Mutating a minibinder against phospholipase A2

The binder covers a largely nonpolar surface of phospholipase A2 from Rhodobacterales, formed by helical stretches near each end of the target's chain and by its C-terminal loops. The structures and binding effects described here are computed, not measured in a laboratory.

Target: MPRLALLAALVLAGPAVAQDGLGHALEIGSHVRLMSVMAENEPSPFVTDGCSGGLSVGWSFAAEAFPGFADLHGNRPPWEECCITHDRAYHDPDALDAEASFTARRAADVTLRACVVASAQERSEELQAAYGLTPEGVVQVYKGIADTMFNAVRLGGGPCTLLPWRWGYGYPLCPLVE

Starting binder, 66 residues in three helices: QDDDEDFEFSEEILDALAPKDPEDFAYFEAKIRFLEDLLEKGDGLSEEQKRELRKEISLIRQAMAR

Predicted structure:
Amino acid sequence: MPRLALLAALVLAGPAVAQDGLGHALEIGSHVRLMSVMAENEPSPFVTDGCSGGLSVGWSFAAEAFPGFADLHGNRPPWEECCITHDRAYHDPDALDAEASFTARRAADVTLRACVVASAQERSEELQAAYGLTPEGVVQVYKGIADTMFNAVRLGGGPCTLLPWRWGYGYPLCPLVE
Amino acid sequence: QDDDEDFEFSEEILDALAPKDPEDFAYFEAKIRFLEDLLEKGDGLSEEQKRELRKEISLIRQAMAR
Repeated sequence: MPRLALLAALVLAGPAVAQDGLGHALEIGSHVRLMSVMAENEPSPFVTDGCSGGLSVGWSFAAEAFPGFADLHGNRPPWEECCITHDRAYHDPDALDAEASFTARRAADVTLRACVVASAQERSEELQAAYGLTPEGVVQVYKGIADTMFNAVRLGGGPCTLLPWRWGYGYPLCPLVE
Repeated sequence: QDDDEDFEFSEEILDALAPKDPEDFAYFEAKIRFLEDLLEKGDGLSEEQKRELRKEISLIRQAMAR
């Protein structure tokens, strides 16, 4: 039985190879270096800009695909709580070693994607009315938003990047490449 | 000061990162594009930080050429 965990069944759409294999090989050294930094430091106080940084691509995707989307939602993304939860995980990784750290980042990103898709329920009737969409059409829009946000954090949210929204951003910067 | 374009990596590392199928290449291409965009538009990056990004791009490109 593969770990066709529920997530694997639901996330068949996880970016090809970005989460396993080659992505792991490229990223794991940065997790080792992050763990060393975390062993020597306490995290900064938690702060979040909500869906800023790499997560803002979801808002941009929605605004490009649906004119007036920002006005309809009062210029705040309906998935803002998803972003805050994701920022908490990124700020102070809950991991004891590099492998656990890699796994925890992936889990946080998968959780973000699922959370964004689930937020479709809250505004489905409004979007159906505003854009002439079926309920299934609304879900597809939100899947596009979620995938865009997911890909951005998979590519740019790794530890030791220079980005303020990097995995482990509550800790001092570690070297990206040895 | 290094000549950043001449980063060298062991054959073992390059073999471990060698793409095996079209999805591997697509991932590496996306990663390079992201890193290059960050270098181009990443205000406030120190020279050391830029060198680290160029080193990762070099690693990926060399692995792709295997």

Each trial mutates the reference, meaning the best binder so far. Mutations are carried forward only when the variant improves on it.

Trial 1. Problem: Are Leu35 to Phe and Glu56 to Phe harmful or helpful to the complex? Solution: Helpful, by a large predicted margin. In helix 2, Leu35 has no steady contact, whereas Phe35 meets the target's Thr161. In helix 3, Glu56 touches only the target's Val177, while Phe56 also reaches Leu26 and Leu176. The binder's Glu52 gains a hydrogen bond to the target's Val177 backbone. A ring probably suits this greasy patch better than a carboxylate, though neither mutation is isolated. Both enter the reference.

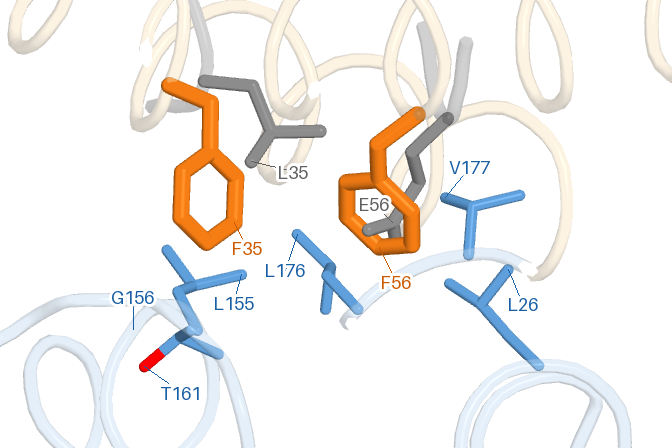
Glu56 to Phe and Leu35 to Phe near the target's Leu26, Thr161, Leu176 and Val177, with old side chains gray, new ones orange and target residues blue. Here and below, any dashes link polar atoms that lie close in one sampled model; the discussion ignores those that don't recur across predictions.

Trial 2. Problem: Do Asp24 to Tyr and Phe34 to Met weaken binding? Solution: Yes, greatly, according to the prediction. In the reference, Asp24 lies against the target's Leu22, and Phe34 against Leu155, Gly156, Leu163 and Trp165. The variant cannot be placed reliably. Flexible methionine may fill the ring's site poorly, but Tyr24 could also be responsible.

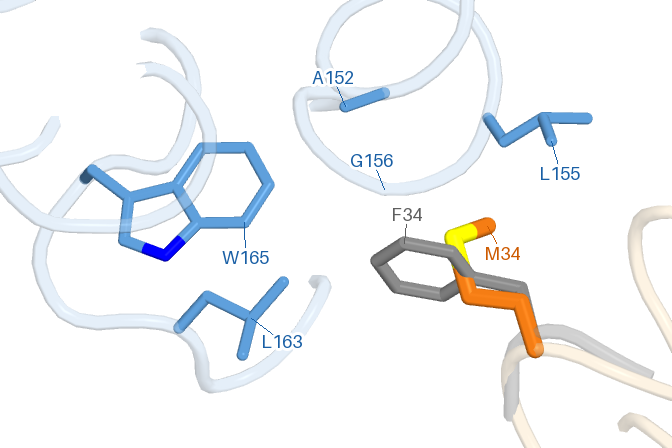
Phe34 to Met, overlaid on the earlier pose, with the target's Leu155, Leu163 and Trp165.

Trial 3. Problem: Is the variant with Glu5 to Asp and Phe56 to Ile a weaker or stronger partner? Solution: Weaker, the prediction suggests. Loop position 5 has no steady contact either way. Ile56 keeps the target's Leu176 but loses Leu26 and Val177. Neighboring contacts shift, with the binder's Phe35 leaving Thr161 and Glu52 losing its bond to Val177. Isoleucine is nonpolar but seems too short to span the patch.

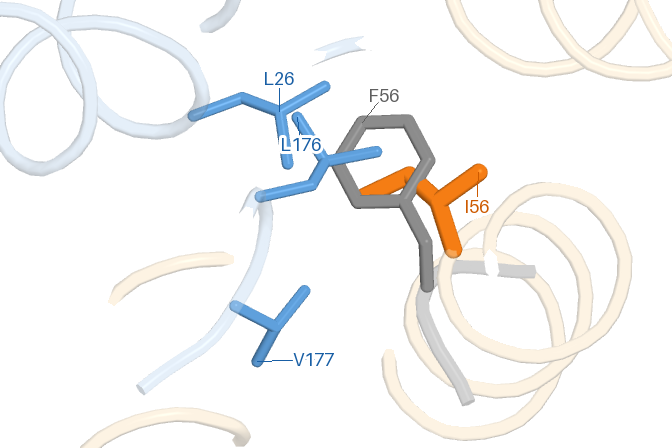
Phe56 to Ile with the target's Leu26, Leu176 and Val177.

Trial 4. Problem: Are Phe28 to Met, Phe34 to Tyr and Phe56 to His harmful or helpful? Solution: Very harmful, as modelled. The original rings cover the target's Leu22, Leu155 region and Leu176 region, respectively, and no dependable pose survives their replacement. Polar groups at 34 and 56 may be costly to bury.

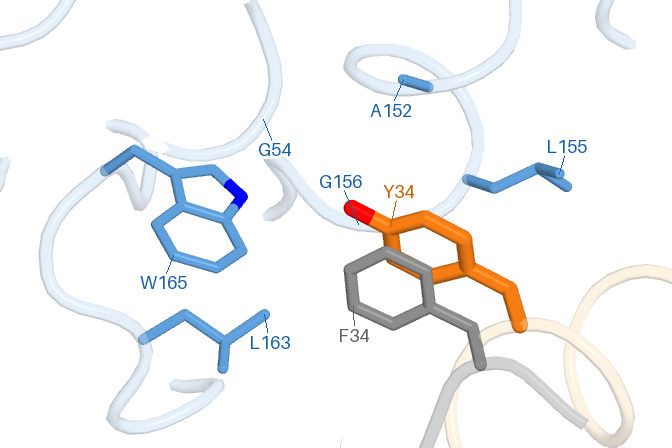
Phe34 to Tyr with the target's Leu155, Gly156, Leu163 and Trp165.

Trial 5. Problem: Do Phe35 to Pro and Phe56 to Trp weaken binding? Solution: Yes, a large loss is predicted. The reference rings touch the target's Thr161 and its Leu26 patch, but the variant's placement is uncertain. Proline may disrupt helix 2, and tryptophan may be too bulky at 56.

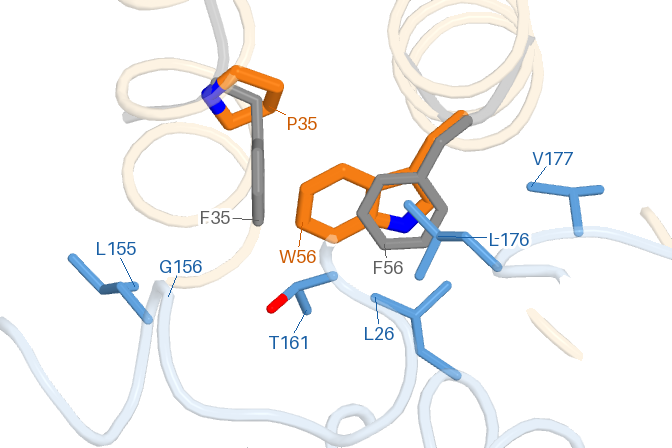
Phe56 to Trp and Phe35 to Pro, overlaid on the earlier pose, with the target's Leu26, Thr161 and Val177.

Trial 6. Problem: Do Leu17 to Ile, Phe28 to Met and Phe34 to His make a weaker or stronger partner? Solution: Much weaker, by prediction. Leu17, in helix 1, normally rests on the target's Ala25 and Leu26, while the two rings cover Leu22 and the Leu155 region. No trustworthy arrangement emerges. Polar histidine plausibly suits its nonpolar surroundings poorly, though the blame cannot be divided.

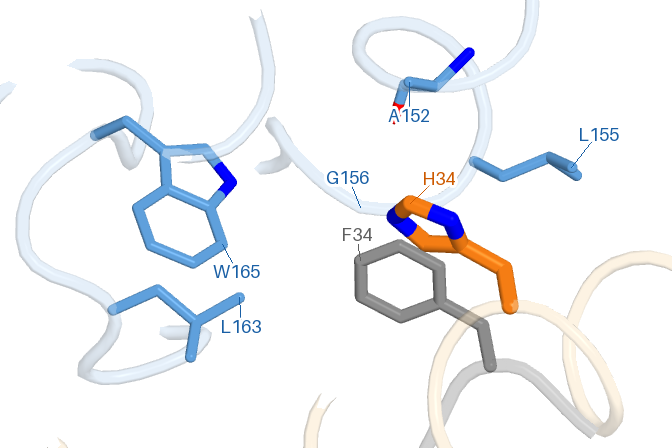
Phe34 to His with the target's Leu155, Leu163 and Trp165.

Trial 7. Problem: Are Ala18 to Glu, Phe28 to Tyr and Phe56 to Lys harmful or helpful? Solution: They are predicted to be very harmful. Glu18, in a loop, only grazes the target's Leu22, which Tyr28 still contacts as Phe28 does. Lys56 abandons the target's Leu26, Leu176 and Val177 for Thr161 and comes near its Arg33, another positive charge. The binder's Phe35 and Glu52 lose their holds on Thr161 and Val177. Lost nonpolar packing and charge repulsion are likely causes.

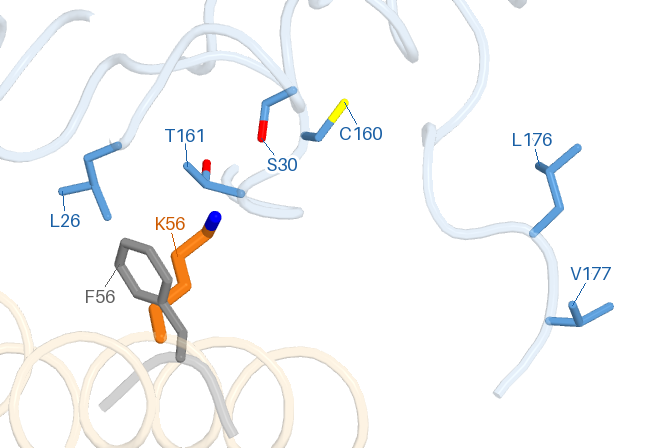
Phe56 to Lys with the target's Leu26, Thr161, Leu176 and Val177.

Trial 8. Problem: Do Tyr27 to Phe, Glu52 to Lys and Ile60 to Asp weaken binding? Solution: Yes, sharply, in the model. In the reference, Tyr27 contacts the target's Leu22 and Gly23, Glu52 bonds to the Leu176 and Val177 backbone, and Ile60 meets Leu26. The variant has no clear pose. Lysine's side chain cannot accept hydrogen bonds, and aspartate puts charge beside a leucine, so either could matter.

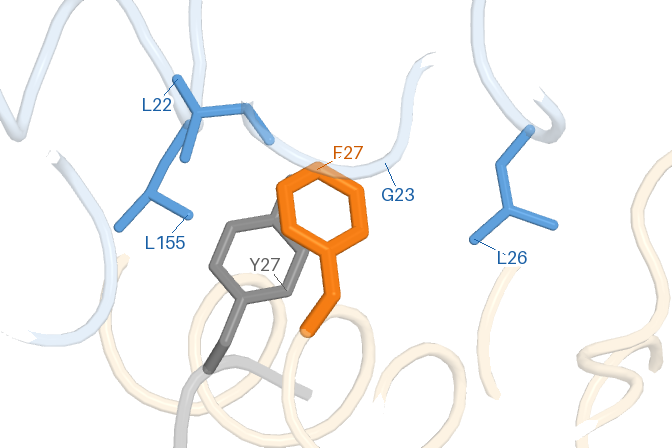
Tyr27 to Phe with the target's Leu22, Gly23 and Leu155.

Trial 9. Problem: Is the variant with Leu17 to Tyr, Ala30 to Ile and Glu52 to Tyr a weaker or stronger partner? Solution: Far weaker, the calculation indicates. Its position on the target is unresolved. Larger side chains may crowd the target's Ala25 and Leu26 at 17 and its Leu155 at 30, while Tyr52 removes the backbone-binding carboxylate.

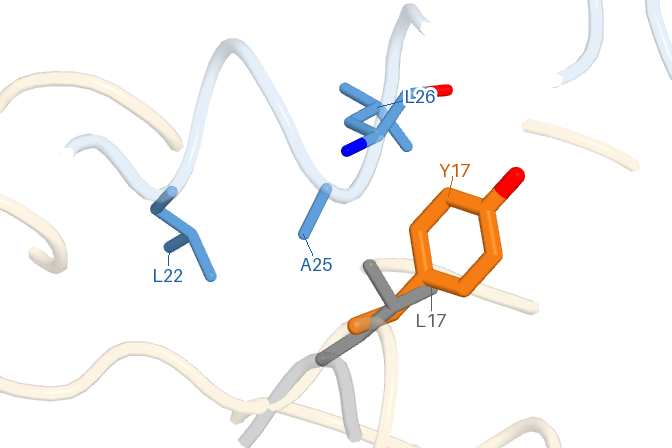
Leu17 to Tyr, overlaid on the earlier pose, with the target's Leu22, Ala25 and Leu26.

Trial 10. Problem: Are Leu17 to Trp and Lys31 to Glu harmful or helpful? Solution: Severely harmful, in the prediction. Lys31 ordinarily lies along the target's Leu26 and Leu155 and hydrogen-bonds to the Leu155 backbone. Glutamate's side chain cannot donate that bond, and tryptophan may overfill Leu17's site. Without a reliable pose, both explanations remain tentative.

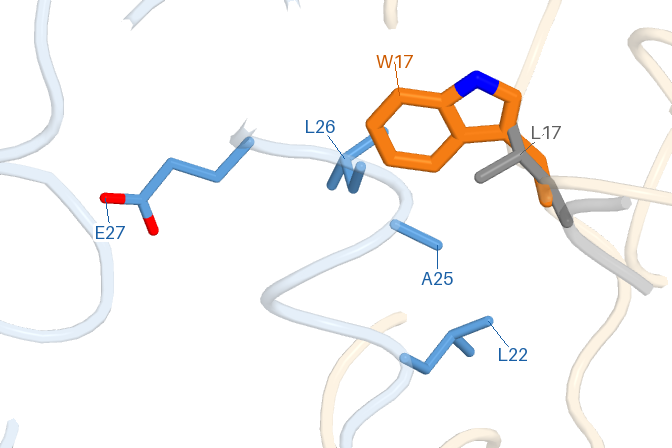
Leu17 to Trp, overlaid on the earlier pose, with the target's Ala25, Leu26 and Glu27.

Trial 11. Problem: Do Phe35 to Met, Glu52 to Pro and Leu59 to Phe weaken binding? Solution: Yes, the expected loss is large. In the reference, Phe35 touches the target's Thr161 and Leu59 just brushes Leu26 and Val177. The variant finds no convincing placement. Proline removes Glu52's hydrogen-bonding group and may also bend helix 3.

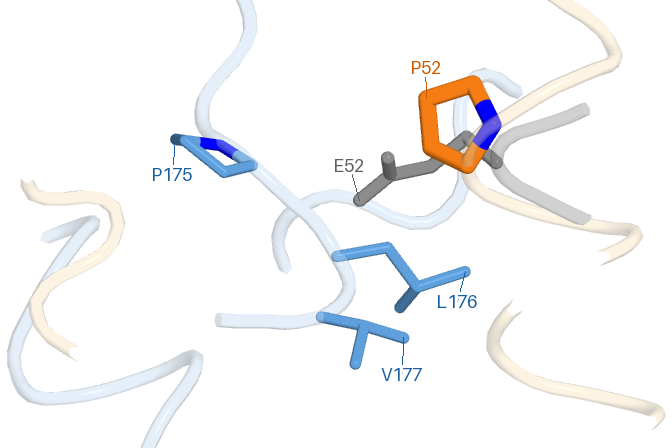
Glu52 to Pro, overlaid on the earlier pose, with the target's Pro175, Leu176 and Val177.

Trial 12. Problem: Do Phe34 to Val and Ile60 to Ala make a weaker or stronger partner? Solution: Much weaker, as computed. Both shrink nonpolar side chains, one facing the target's Leu155 region and the other its Leu26. The pose becomes uncertain, perhaps because too little surface is buried.

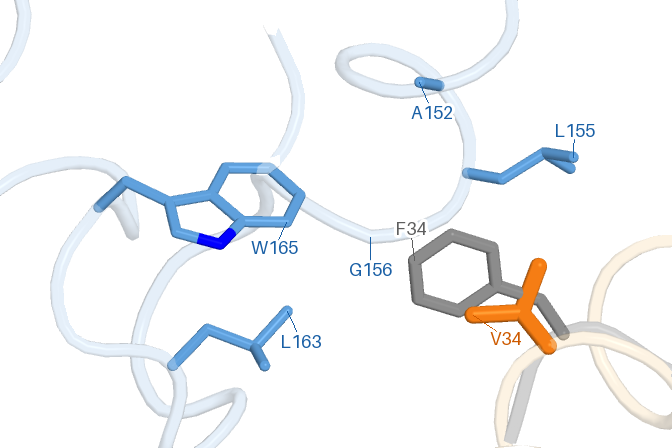
Phe34 to Val, overlaid on the earlier pose, with the target's Leu155, Leu163 and Trp165.

Trial 13. Problem: Are Tyr27 to Ser, Ala30 to Leu and Ile60 to Tyr harmful or helpful? Solution: The model finds them very harmful and yields no dependable complex. Serine removes the ring covering the target's Leu22 and Gly23, while the larger residues at 30 and 60 may crowd its Leu155 and Leu26.

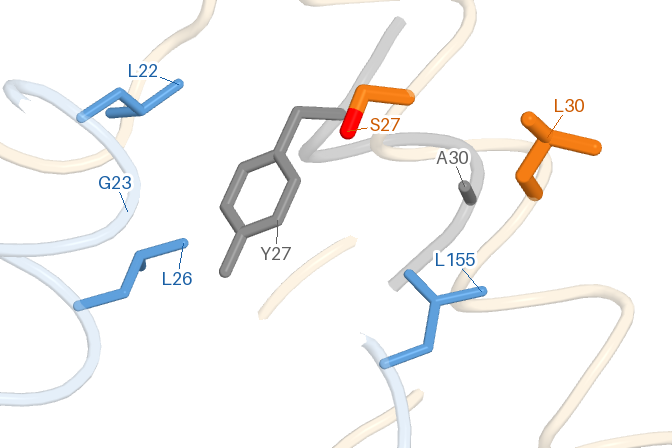
Tyr27 to Ser and Ala30 to Leu with the target's Leu22, Gly23 and Leu155.

Trial 14. Problem: Do Phe35 to His and Glu52 to Ile weaken binding? Solution: Yes, predicted binding falls steeply, and the placement is doubtful. Histidine puts a smaller, polar ring where Phe35 meets the target's Thr161. Isoleucine's side chain cannot hydrogen-bond to the target's backbone, suggesting that extra hydrophobicity does not help everywhere.

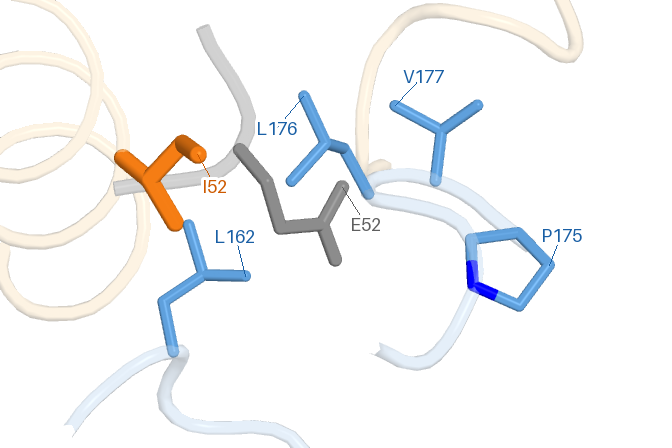
Glu52 to Ile with the target's Leu162, Leu176 and Val177.

Trial 15. Problem: Is the variant with Phe35 to Lys and Leu59 to Trp a weaker or stronger partner? Solution: Far weaker, the model suggests, with no settled pose. Lysine replaces the ring at the target's Thr161 with a flexible, charged chain, and tryptophan may not fit where Leu59 skims its Leu26 and Val177.

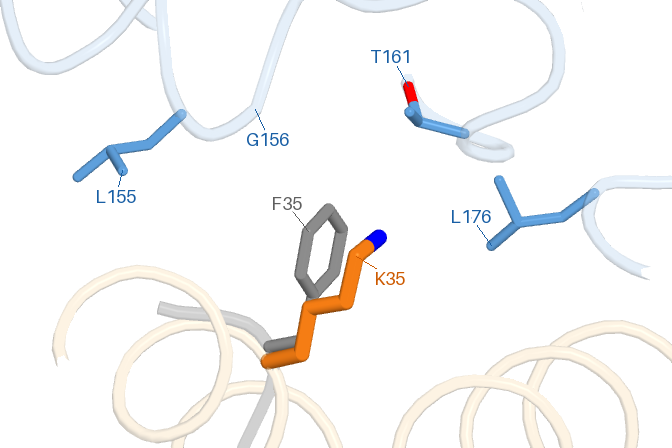
Phe35 to Lys, overlaid on the earlier pose, with the target's Gly156, Thr161 and Leu176.

Trial 16. Problem: Are Ile13 to Glu, Glu47 to Pro and Leu53 to Ala harmful or helpful? Solution: Helpful, the prediction indicates. Positions 13, in helix 1, and 47, early in helix 3, have no steady target contact before or after. Leu53 presses on the target's Leu162, which Ala53 hardly reaches. These contacts do not explain the gain. All three mutations join the reference.

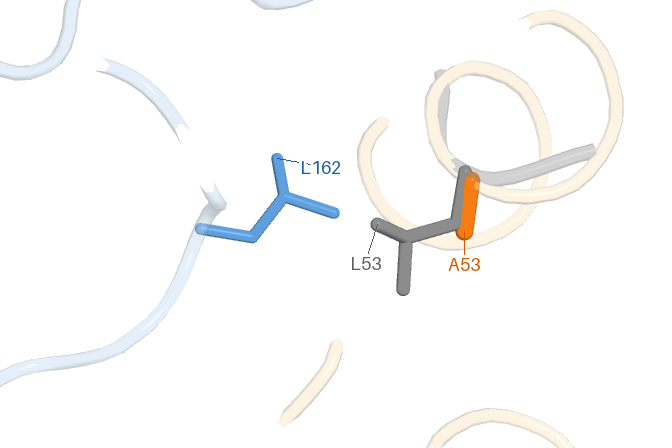
Leu53 to Ala beside the target's Leu162, with the old binder overlaid on the new pose.

Trial 17. Problem: Do Ala18 to Gly and Glu52 to Ser weaken binding? Solution: Yes, greatly, by prediction. Gly18 loses a faint contact with the target's Leu22. Glu52 now lies against the target's Leu162 and bonds to its Leu176 backbone, whereas Ser52 only grazes Leu176. Serine is probably too short, though glycine may also loosen the binder's loop.

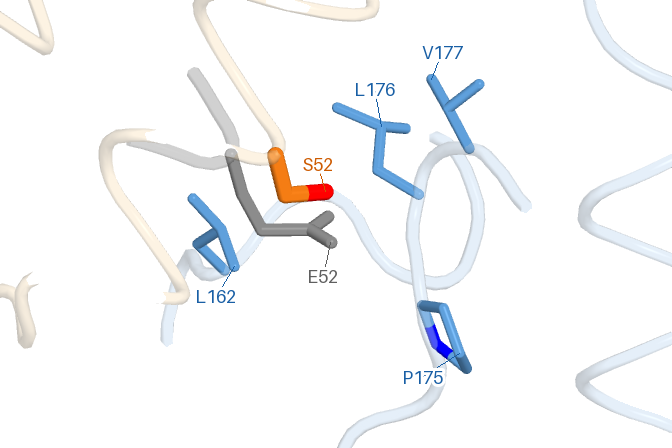
Glu52 to Ser with the target's Leu162, Leu176 and Val177.

The best design comes from trial 16 and carries Glu13, Phe35, Pro47, Ala53 and Phe56. It is predicted to bind far better than the start, with a confidently modelled interface.

Final binder: QDDDEDFEFSEEELDALAPKDPEDFAYFEAKIRFFEDLLEKGDGLSPEQKREARKFISLIRQAMAR

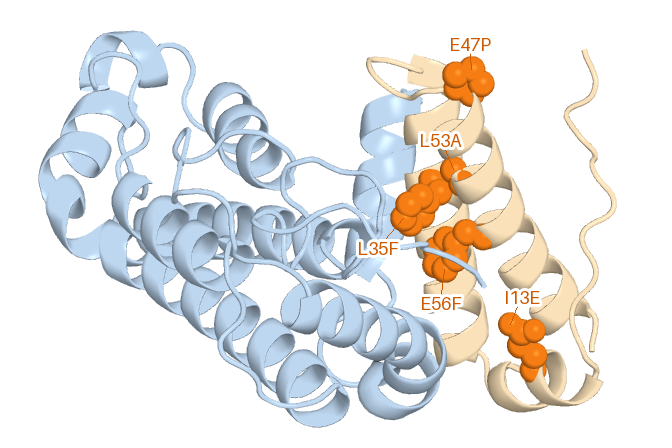
The final complex, with the target pale blue, the binder pale orange and side chains that differ from the start as orange spheres.

The predictions favor closely fitted nonpolar side chains on this target. The binder's Phe56 spans the target's Leu26, Leu176 and Val177, Phe34 covers Leu155, Gly156, Leu163 and Trp165, and Phe35 meets Thr161. Around the target's Leu22 and Leu26, the favored binder keeps rings at 27 and 28 and aliphatic residues at 17 and 60, with a small Ala30 against Leu155. Its long polar side chains reach the target's backbone: Lys31 at Leu155, Glu52 at Leu176, and Lys55, which is never varied, at Glu178.

The predictions disfavor charged or smaller residues at 56, replacing Phe34, Phe35 or Glu52, extra bulk at 17, 30 or 59, and proline in mid-helix. Every trial combines mutations, so these preferences for individual positions remain inferences.